Mutating a nanobody against a PhiH1 repressor-like protein

The target is a PhiH1 repressor-like protein from Natrialbaceae, possibly a single domain of it: MTDPADWMDPVDDDILELLCEDEVFEPSQIRDEGICRGPHAAYRCRELAERGLLENPMTGVYDITDLGERYLEGEVDPADLEANEE

The starting binder is a nanobody (VHH) of 122 residues: QVQLVESGGGMVQPGGSLRLSCAASGFLISRRGMSWVRRAPGKGPEWVSTILRKRGEKYYADSVKGRFTISRDNAKNTLYLQMNSLKPEDTALYYCARAKILREGEFLFFHWGQGTQVTVSS

Predicted starting complex, target first:
């Protein structure tokens, strides 16, 4: 188990797990699942996308990436992830 | 970078068959819902078929049910659409796309390929 990265939030793993599902979960739906408040979910989804763990194909919609799934499987050290500058 | 490339289109006579392929890169097709969507000349997009991540459940539009089969080859990271008993009304540009369930009975599509043309005429 790697140490949590400074940029990560305690709810990030729960958000990533939820976004593996076939269903769309917008930030308000992440809130409805009991994970965190909607504004915080939106913020964390943006942060996770900037590090490549999520993609944001359209406003308010997020999907887990292959990198995000590898992270959940313990194959990626989150401290090595940097915000996407492009 | 996510990329989807469709192929296998062409001209075929009514009653004929074609198999479309969609090669995916940048993600594992086995871990995602995927759809075929078509656009006939002068018309908007029409959903054709979806295969979901969960248990590989497959869904078809009524207009193609029994004639078309969606499948995937995880080793080749490729989605397929087997089209049998083709009709002139199946003439369209066929796209593959990532799919998620927006709500019951409704899919959301993104990461479109460029499409492959299917023309059914004598």
């Amino acid at each position: 188990m790697t140490d949590p990265a400074d940029w990560m939030d305690p709810v990030d793993d729960d958000i990533l797990e939820l976004l593996c599902e076939d269903e769309v979960f917008e930030p308000s739906q992440i809130r409805d699942e009991g994970i965190c408040r909607g504004p915080h979910a939106a913020y964390r989804c943006r942060e996770l996308a900037e590090r490549g763990l999520l993609e944001n194909p359209m406003t308010g919609v997020y999907d887990i990436t292959d990198l995000g799934e590898r992270y959940l499987e313990g194959e990626v050290d989150p401290a090595d992830l940097e915000a996407n500058e492009e | 970078q996510v990329q989807l490339v469709e192929s296998g289109g062409g001209m075929v006579q009514p009653g004929g068959s074609l198999r479309l392929s969609c090669a995916a890169s940048g993600f594992l097709i086995s871990r995602r819902g995927m759809s075929w969507v078509r656009r006939a000349p002068g018309k908007g997009p029409e959903w054709v078929s979806t295969i979901l991540r969960k248990r590989g459940e497959k869904y078809y539009a009524d207009s193609v049910k029994g004639r078309f089969t969606i499948s995937r080859d995880n080793a080749k990271n490729t989605l397929y659409l087997q089209m049998n008993s083709l009709k002139p009304e199946d003439t369209a540009l066929y796209y593959c796309a990532r799919a998620k369930i927006l709500r019951e009975g409704e899919f959301l599509f993104f990461h479109w390929g460029q499409g492959t043309q299917v023309t059914v005429s004598s």

All structures and outcomes here are model predictions, and none comes from an experiment. Residues are numbered sequentially along each chain, not by an antibody scheme.

The site on the target is strongly acidic. One loop carries E21, D22, E23 and V24, just after the helical residues L19 and C20. Loop residues between E55 and T65 supply the carboxylates of E55 and D63 and the nonpolar side chains of P57, M58 and V61. The helix that follows presents D66, E69 and E73. The binder's CDR1 faces this helix, CDR2 sits by target C20 and D22, and CDR3 spans both loop regions. Each design is made from, and compared with, the current lead, which at first is the starting nanobody.

With L52P in CDR2, the binder is predicted to fall far short of the current lead. L52 rests against target D22, whereas the proline design has no reliably placed complex, so its contacts cannot be read. Proline restricts the backbone, and it may distort the stretch where binder R53 and K54 make main-chain hydrogen bonds to D22.

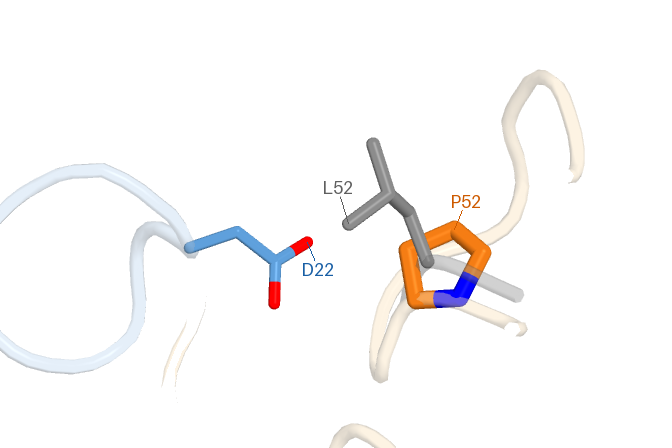
L52P beside target D22, with the old side chain in gray, the new one in orange and the target in blue. The close-ups each come from a single predicted structure, whose polar contacts are dashed; a bond that most other predictions lack is treated as absent in the text.

For R98Y in CDR3, predicted binding deteriorates sharply relative to the current lead. R98 forms a salt bridge with target D63, and with tyrosine there the model does not settle on a binding mode. A neutral ring cannot replace the charge of arginine, which suggests that this ion pair helps anchor the base of CDR3.

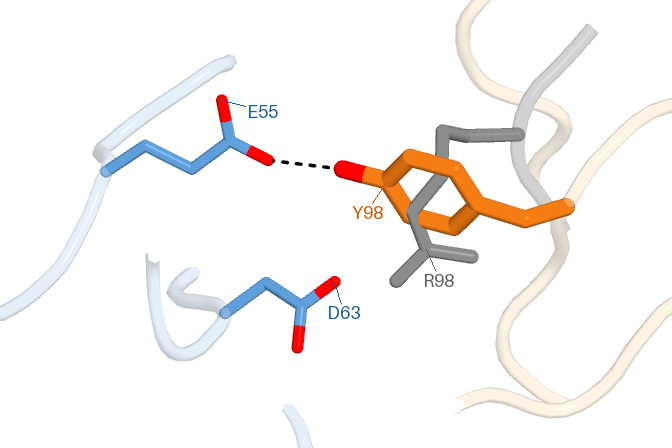
R98Y with target E55 and D63.

The computed outcome of K100V, also in CDR3, is a large loss in engagement of the target. K100 lies along target D22, V24 and D63, donates a hydrogen bond to the backbone of E21 and pairs its charge with D63. The valine design gives no dependable pose. A short, branched, uncharged side chain presumably cannot link the target's two loop regions as lysine does.

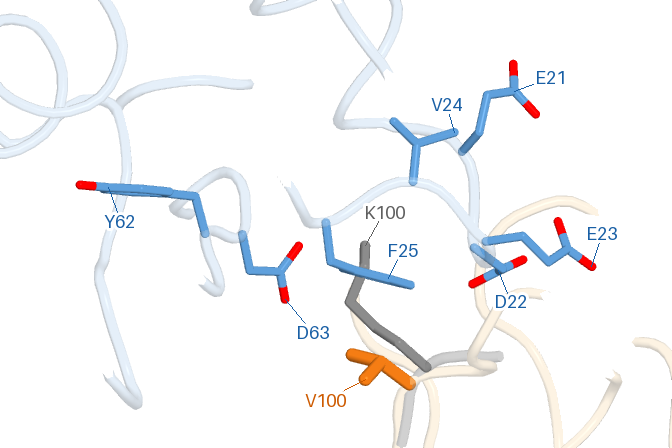
K100V among target E21, D22, E23, V24, F25, Y62 and D63.

In this model, I101M in CDR3 appears to leave the binder worse at binding the target. I101 makes backbone-to-backbone hydrogen bonds with target D22 and V24, and it presses against D22 and E23. Methionine keeps the hydrogen bonds and the E23 contact, but both it and binder K100 stop packing against D22, while K100 gains a hydrogen bond to the backbone of target L19. The stiffer, β-branched isoleucine probably fits this edge more snugly.

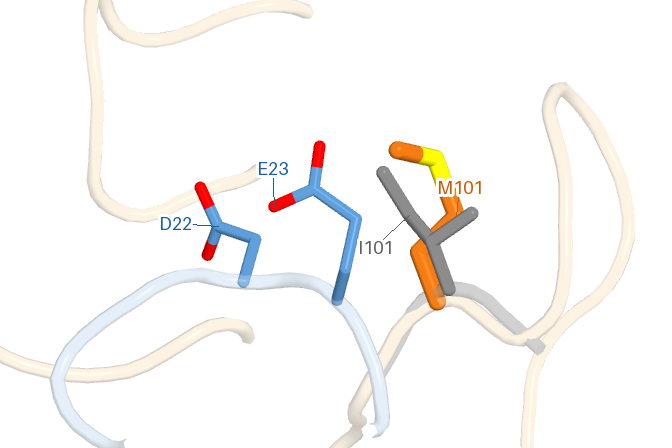
I101M next to target D22 and E23.

With L52Y in place, the binder is expected to underperform the current lead. Tyrosine lies against target D22 just as leucine does, and binder K100 again picks up the bond to the target L19 backbone. No contact is lost, so the contacts do not explain the decline. The larger ring may simply be a less comfortable fit.

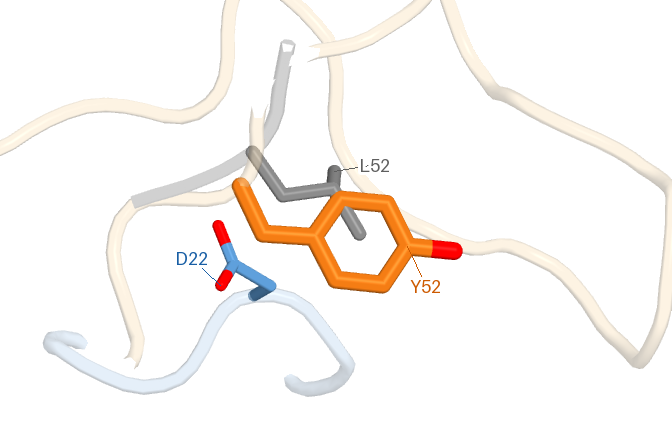
L52Y beside target D22.

For L52R, modelled binding drops far below that of the current lead. Arginine trades the packing of leucine for salt bridges to target D22 and E23, and the bond from binder K100 to target L19 appears too. However, the backbone of binder K54 loses its hydrogen bond to D22. Taken with proline and tyrosine, this suggests that a moderate aliphatic side chain at position 52 best seats CDR2 against D22. Adding a complementary charge is not enough, even on so acidic a surface.

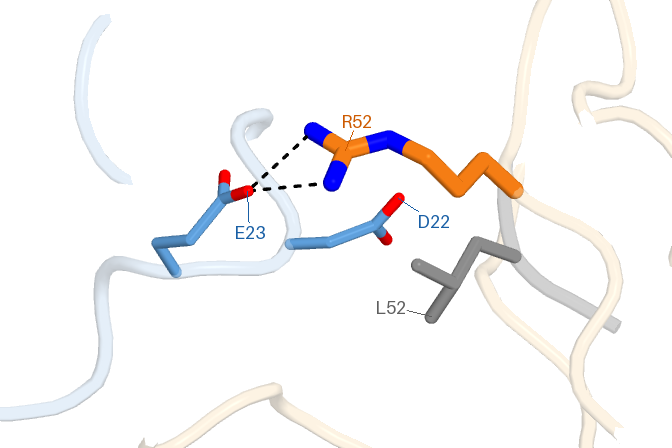
L52R with target D22 and E23.

The predicted result of K100H is a severe loss of binding. The model cannot place this design with confidence, so it is unclear what becomes of the lysine's links to target E21, D22, V24 and D63. Histidine can form hydrogen bonds, but it is shorter than lysine and mostly uncharged at neutral pH. As with valine, the likely shortfall is in reach and charge.

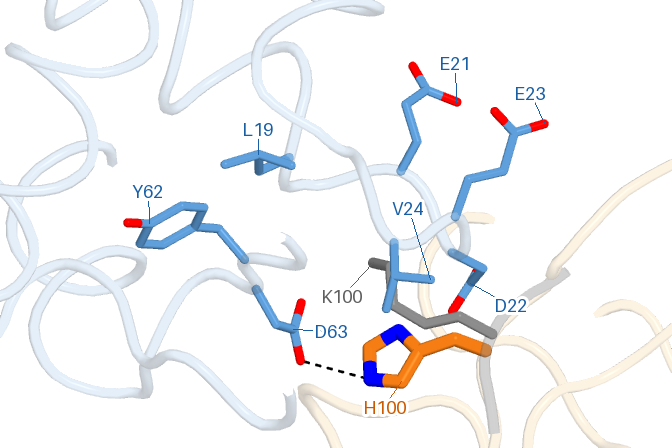
K100H among target L19, E21, D22, E23, V24, Y62 and D63.

In the model, L102D in CDR3 leaves the binder much worse at binding. L102 only grazes target V24, while the aspartate lies against target F25 and the surrounding contacts rearrange. Binder I101 loses its main-chain hydrogen bond with V24, and K100 no longer packs against D22 or V24. New hydrogen bonds from K100 to the target backbone at L19 and V24, and a salt bridge from binder R32 to target D63, do not compensate. A plausible reading is that a negative charge near the acidic loop shifts CDR3 out of position.

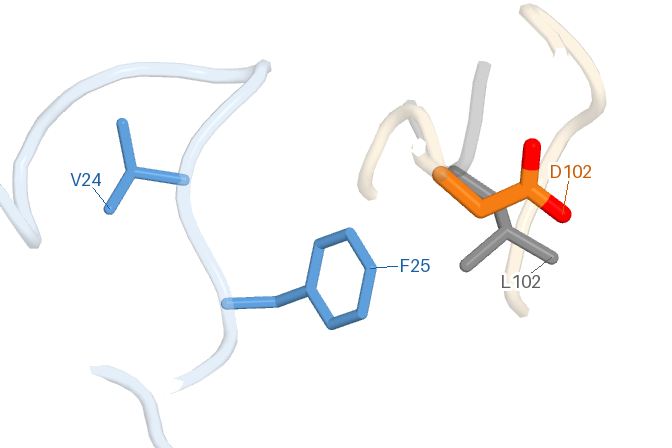
L102D with target V24 and F25.

Carrying F110I in CDR3, the binder is predicted to do worse than the current lead. Isoleucine touches target P57 and D63, as phenylalanine does. The losses are in CDR1, where the backbone hydrogen bond from L28 and the salt bridge from R32, both to target D66, disappear. The aromatic ring may help set the angle at which the whole nanobody sits.

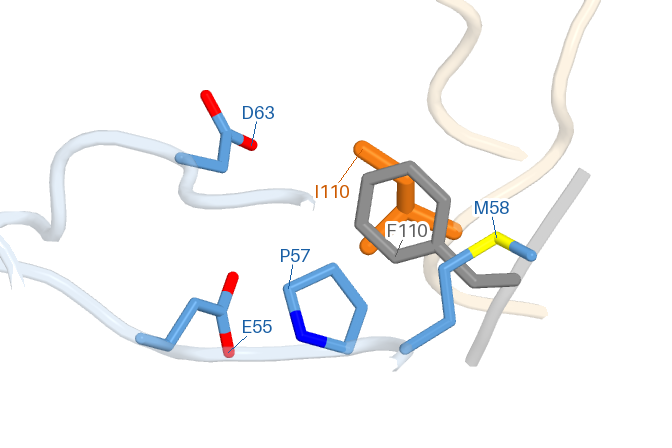
F110I with target E55, P57, M58 and D63.

For F109W in CDR3, predicted binding improves, and this design becomes the current lead. Phenylalanine and tryptophan both make only glancing contact with target M58. Binder K100 gains the hydrogen bond to the target L19 backbone, but several poorer designs have that bond too, so the contacts do not account for the gain. The larger ring might steady the conformation of CDR3. F109W is carried forward.

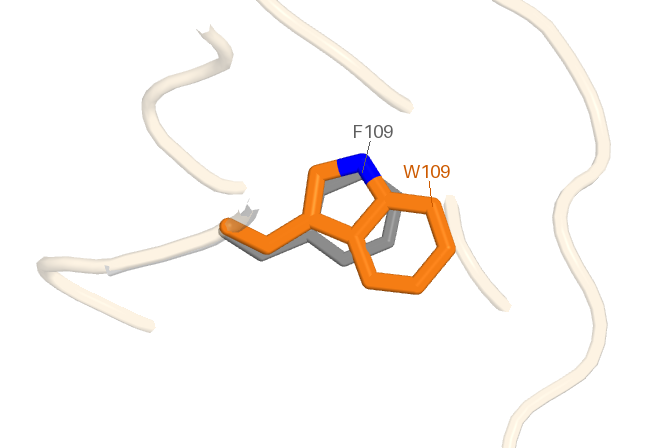
F109W, with no target residue near enough to be drawn.

The computed outcome of K100N is a large loss against the current lead. In that lead, K100 bonds to the backbone of target L19 and E21, lies along D22 and V24, and forms the salt bridge with D63. Asparagine yields no trustworthy complex. Nonpolar, aromatic and amide replacements thus all fare badly, which points to a need for a long side chain with a positive tip.

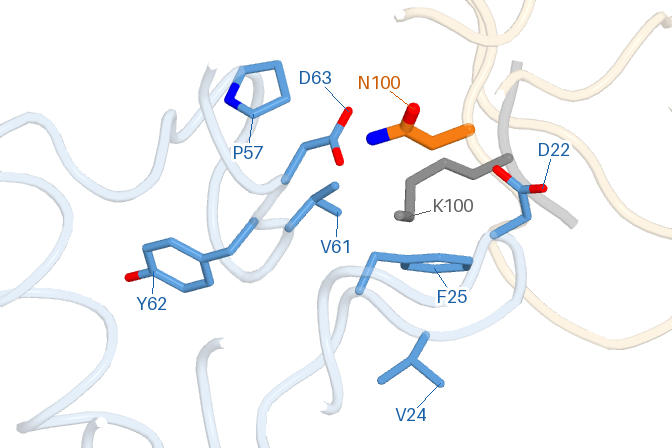
K100N among target D22, V24, F25, P57, V61, Y62 and D63.

In this model, R53P in CDR2 appears to make the binder far worse at engaging the target. R53 leans on target C20, forms a salt bridge with E69 and hydrogen-bonds to D22 through its backbone. Proline merely rests against D22, and the neighboring binder K54 loses its own backbone bond to that residue. Proline has neither a charge nor an amide hydrogen, and both absences probably matter, although this design cannot separate them.

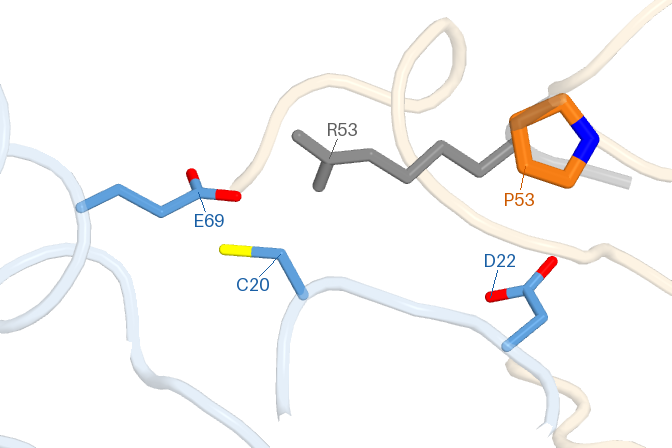
R53P with target C20, D22 and E69.

With I101Y in place, the binder is expected to trail the current lead. Tyrosine keeps the packing against target D22 and E23 and the main-chain bond with D22. It loses the main-chain bond with target V24, and binder L108 also comes away from V24. Like methionine, tyrosine is longer than isoleucine and lacks its β-branch, which supports the idea that a compact, branched residue holds this segment best.

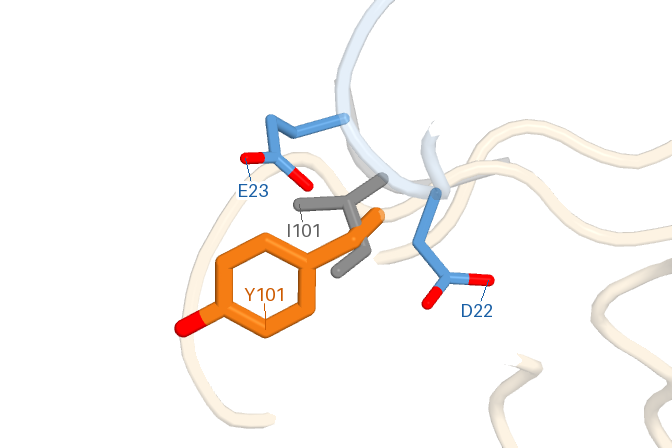
I101Y next to target D22 and E23.

For F27M in CDR1, modelled binding improves on the current lead. Neither side chain does more than brush target D66, but the adjacent binder L28 now packs against D66 in addition to its backbone hydrogen bond. The benefit may be indirect, with the more flexible methionine letting CDR1 settle closer to the helix. F27M+F109W becomes the current lead.

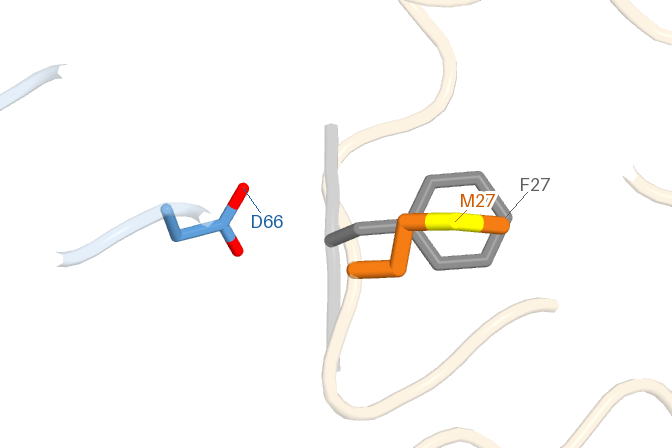
F27M near target D66.

The predicted effect of L108Q in CDR3 is a loss of engagement. L108 covers a nonpolar patch formed by target V24, M58 and V61, whereas glutamine only skims M58. Binder I101 loses its main-chain bond with V24, and binder F110 loses the contact with M58 that it has in the current lead. Binder K100 and L102 now lie against target F25, and K100 bonds to the V24 backbone, without making up the difference. A polar amide seems a poor partner for this patch.

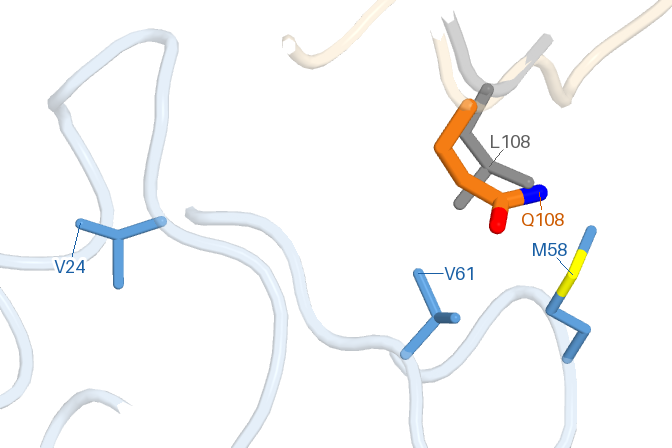
L108Q with target V24, M58 and V61.

In the model, R31G in CDR1 leaves the binder worse at binding the target. R31 lies against target E69 and forms salt bridges with E69 and E73, while glycine makes no persistent contact. Losing the charge pairing along the helix is the simplest explanation, though a more flexible loop could contribute.

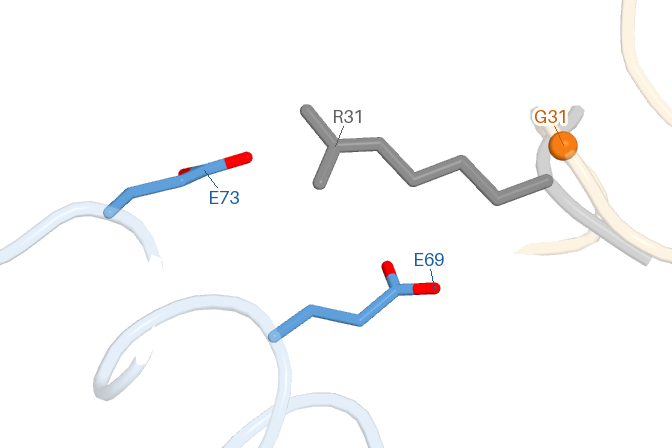
R31G with target E69 and E73.

The best design overall is F27M+F109W, which has a confidently modelled interface and is predicted to bind better than the starting nanobody. Its sequence is: QVQLVESGGGMVQPGGSLRLSCAASGMLISRRGMSWVRRAPGKGPEWVSTILRKRGEKYYADSVKGRFTISRDNAKNTLYLQMNSLKPEDTALYYCARAKILREGEFLWFHWGQGTQVTVSS

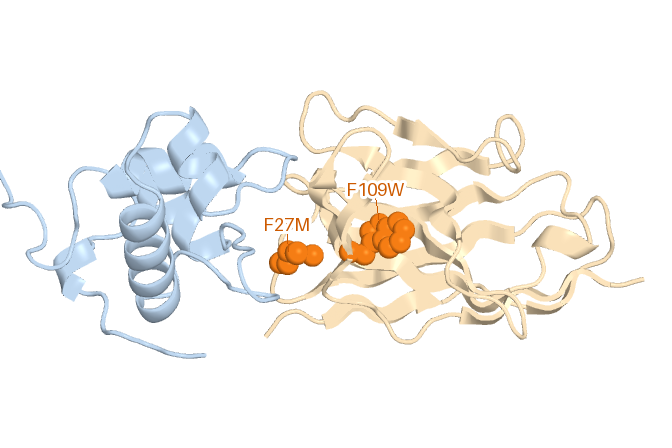
The whole final complex, with the target in pale blue, the binder in pale orange and the side chains from F27M+F109W as orange spheres.

Against this target, the predictions favor long, positively charged side chains at particular places on the binder. K100 has the strongest support, since it joins the backbone at target L19 and E21 to D63 and tolerates none of the replacements tried. R98 also pairs with target D63, R53 with E69, and R31 with E69 and E73. Binder R32 and H111 contact target D66 and E55 respectively, but their importance is untested.

The predictions also favor intact main-chain hydrogen bonds, from binder R53 and K54 to target D22 and from binder I101 to target D22 and V24. Around these they prefer well-fitted nonpolar residues: leucine at 52, isoleucine at 101, leucine at 108 over target V24, M58 and V61, and phenylalanine at 110 against target P57. They disfavor proline at 52 or 53, longer side chains at 52 or 101, aspartate at 102 and a polar residue at 108. The predicted gains lie at the rim of the interface, where methionine at 27 and tryptophan at 109 hardly meet the target and leave the central contacts in place.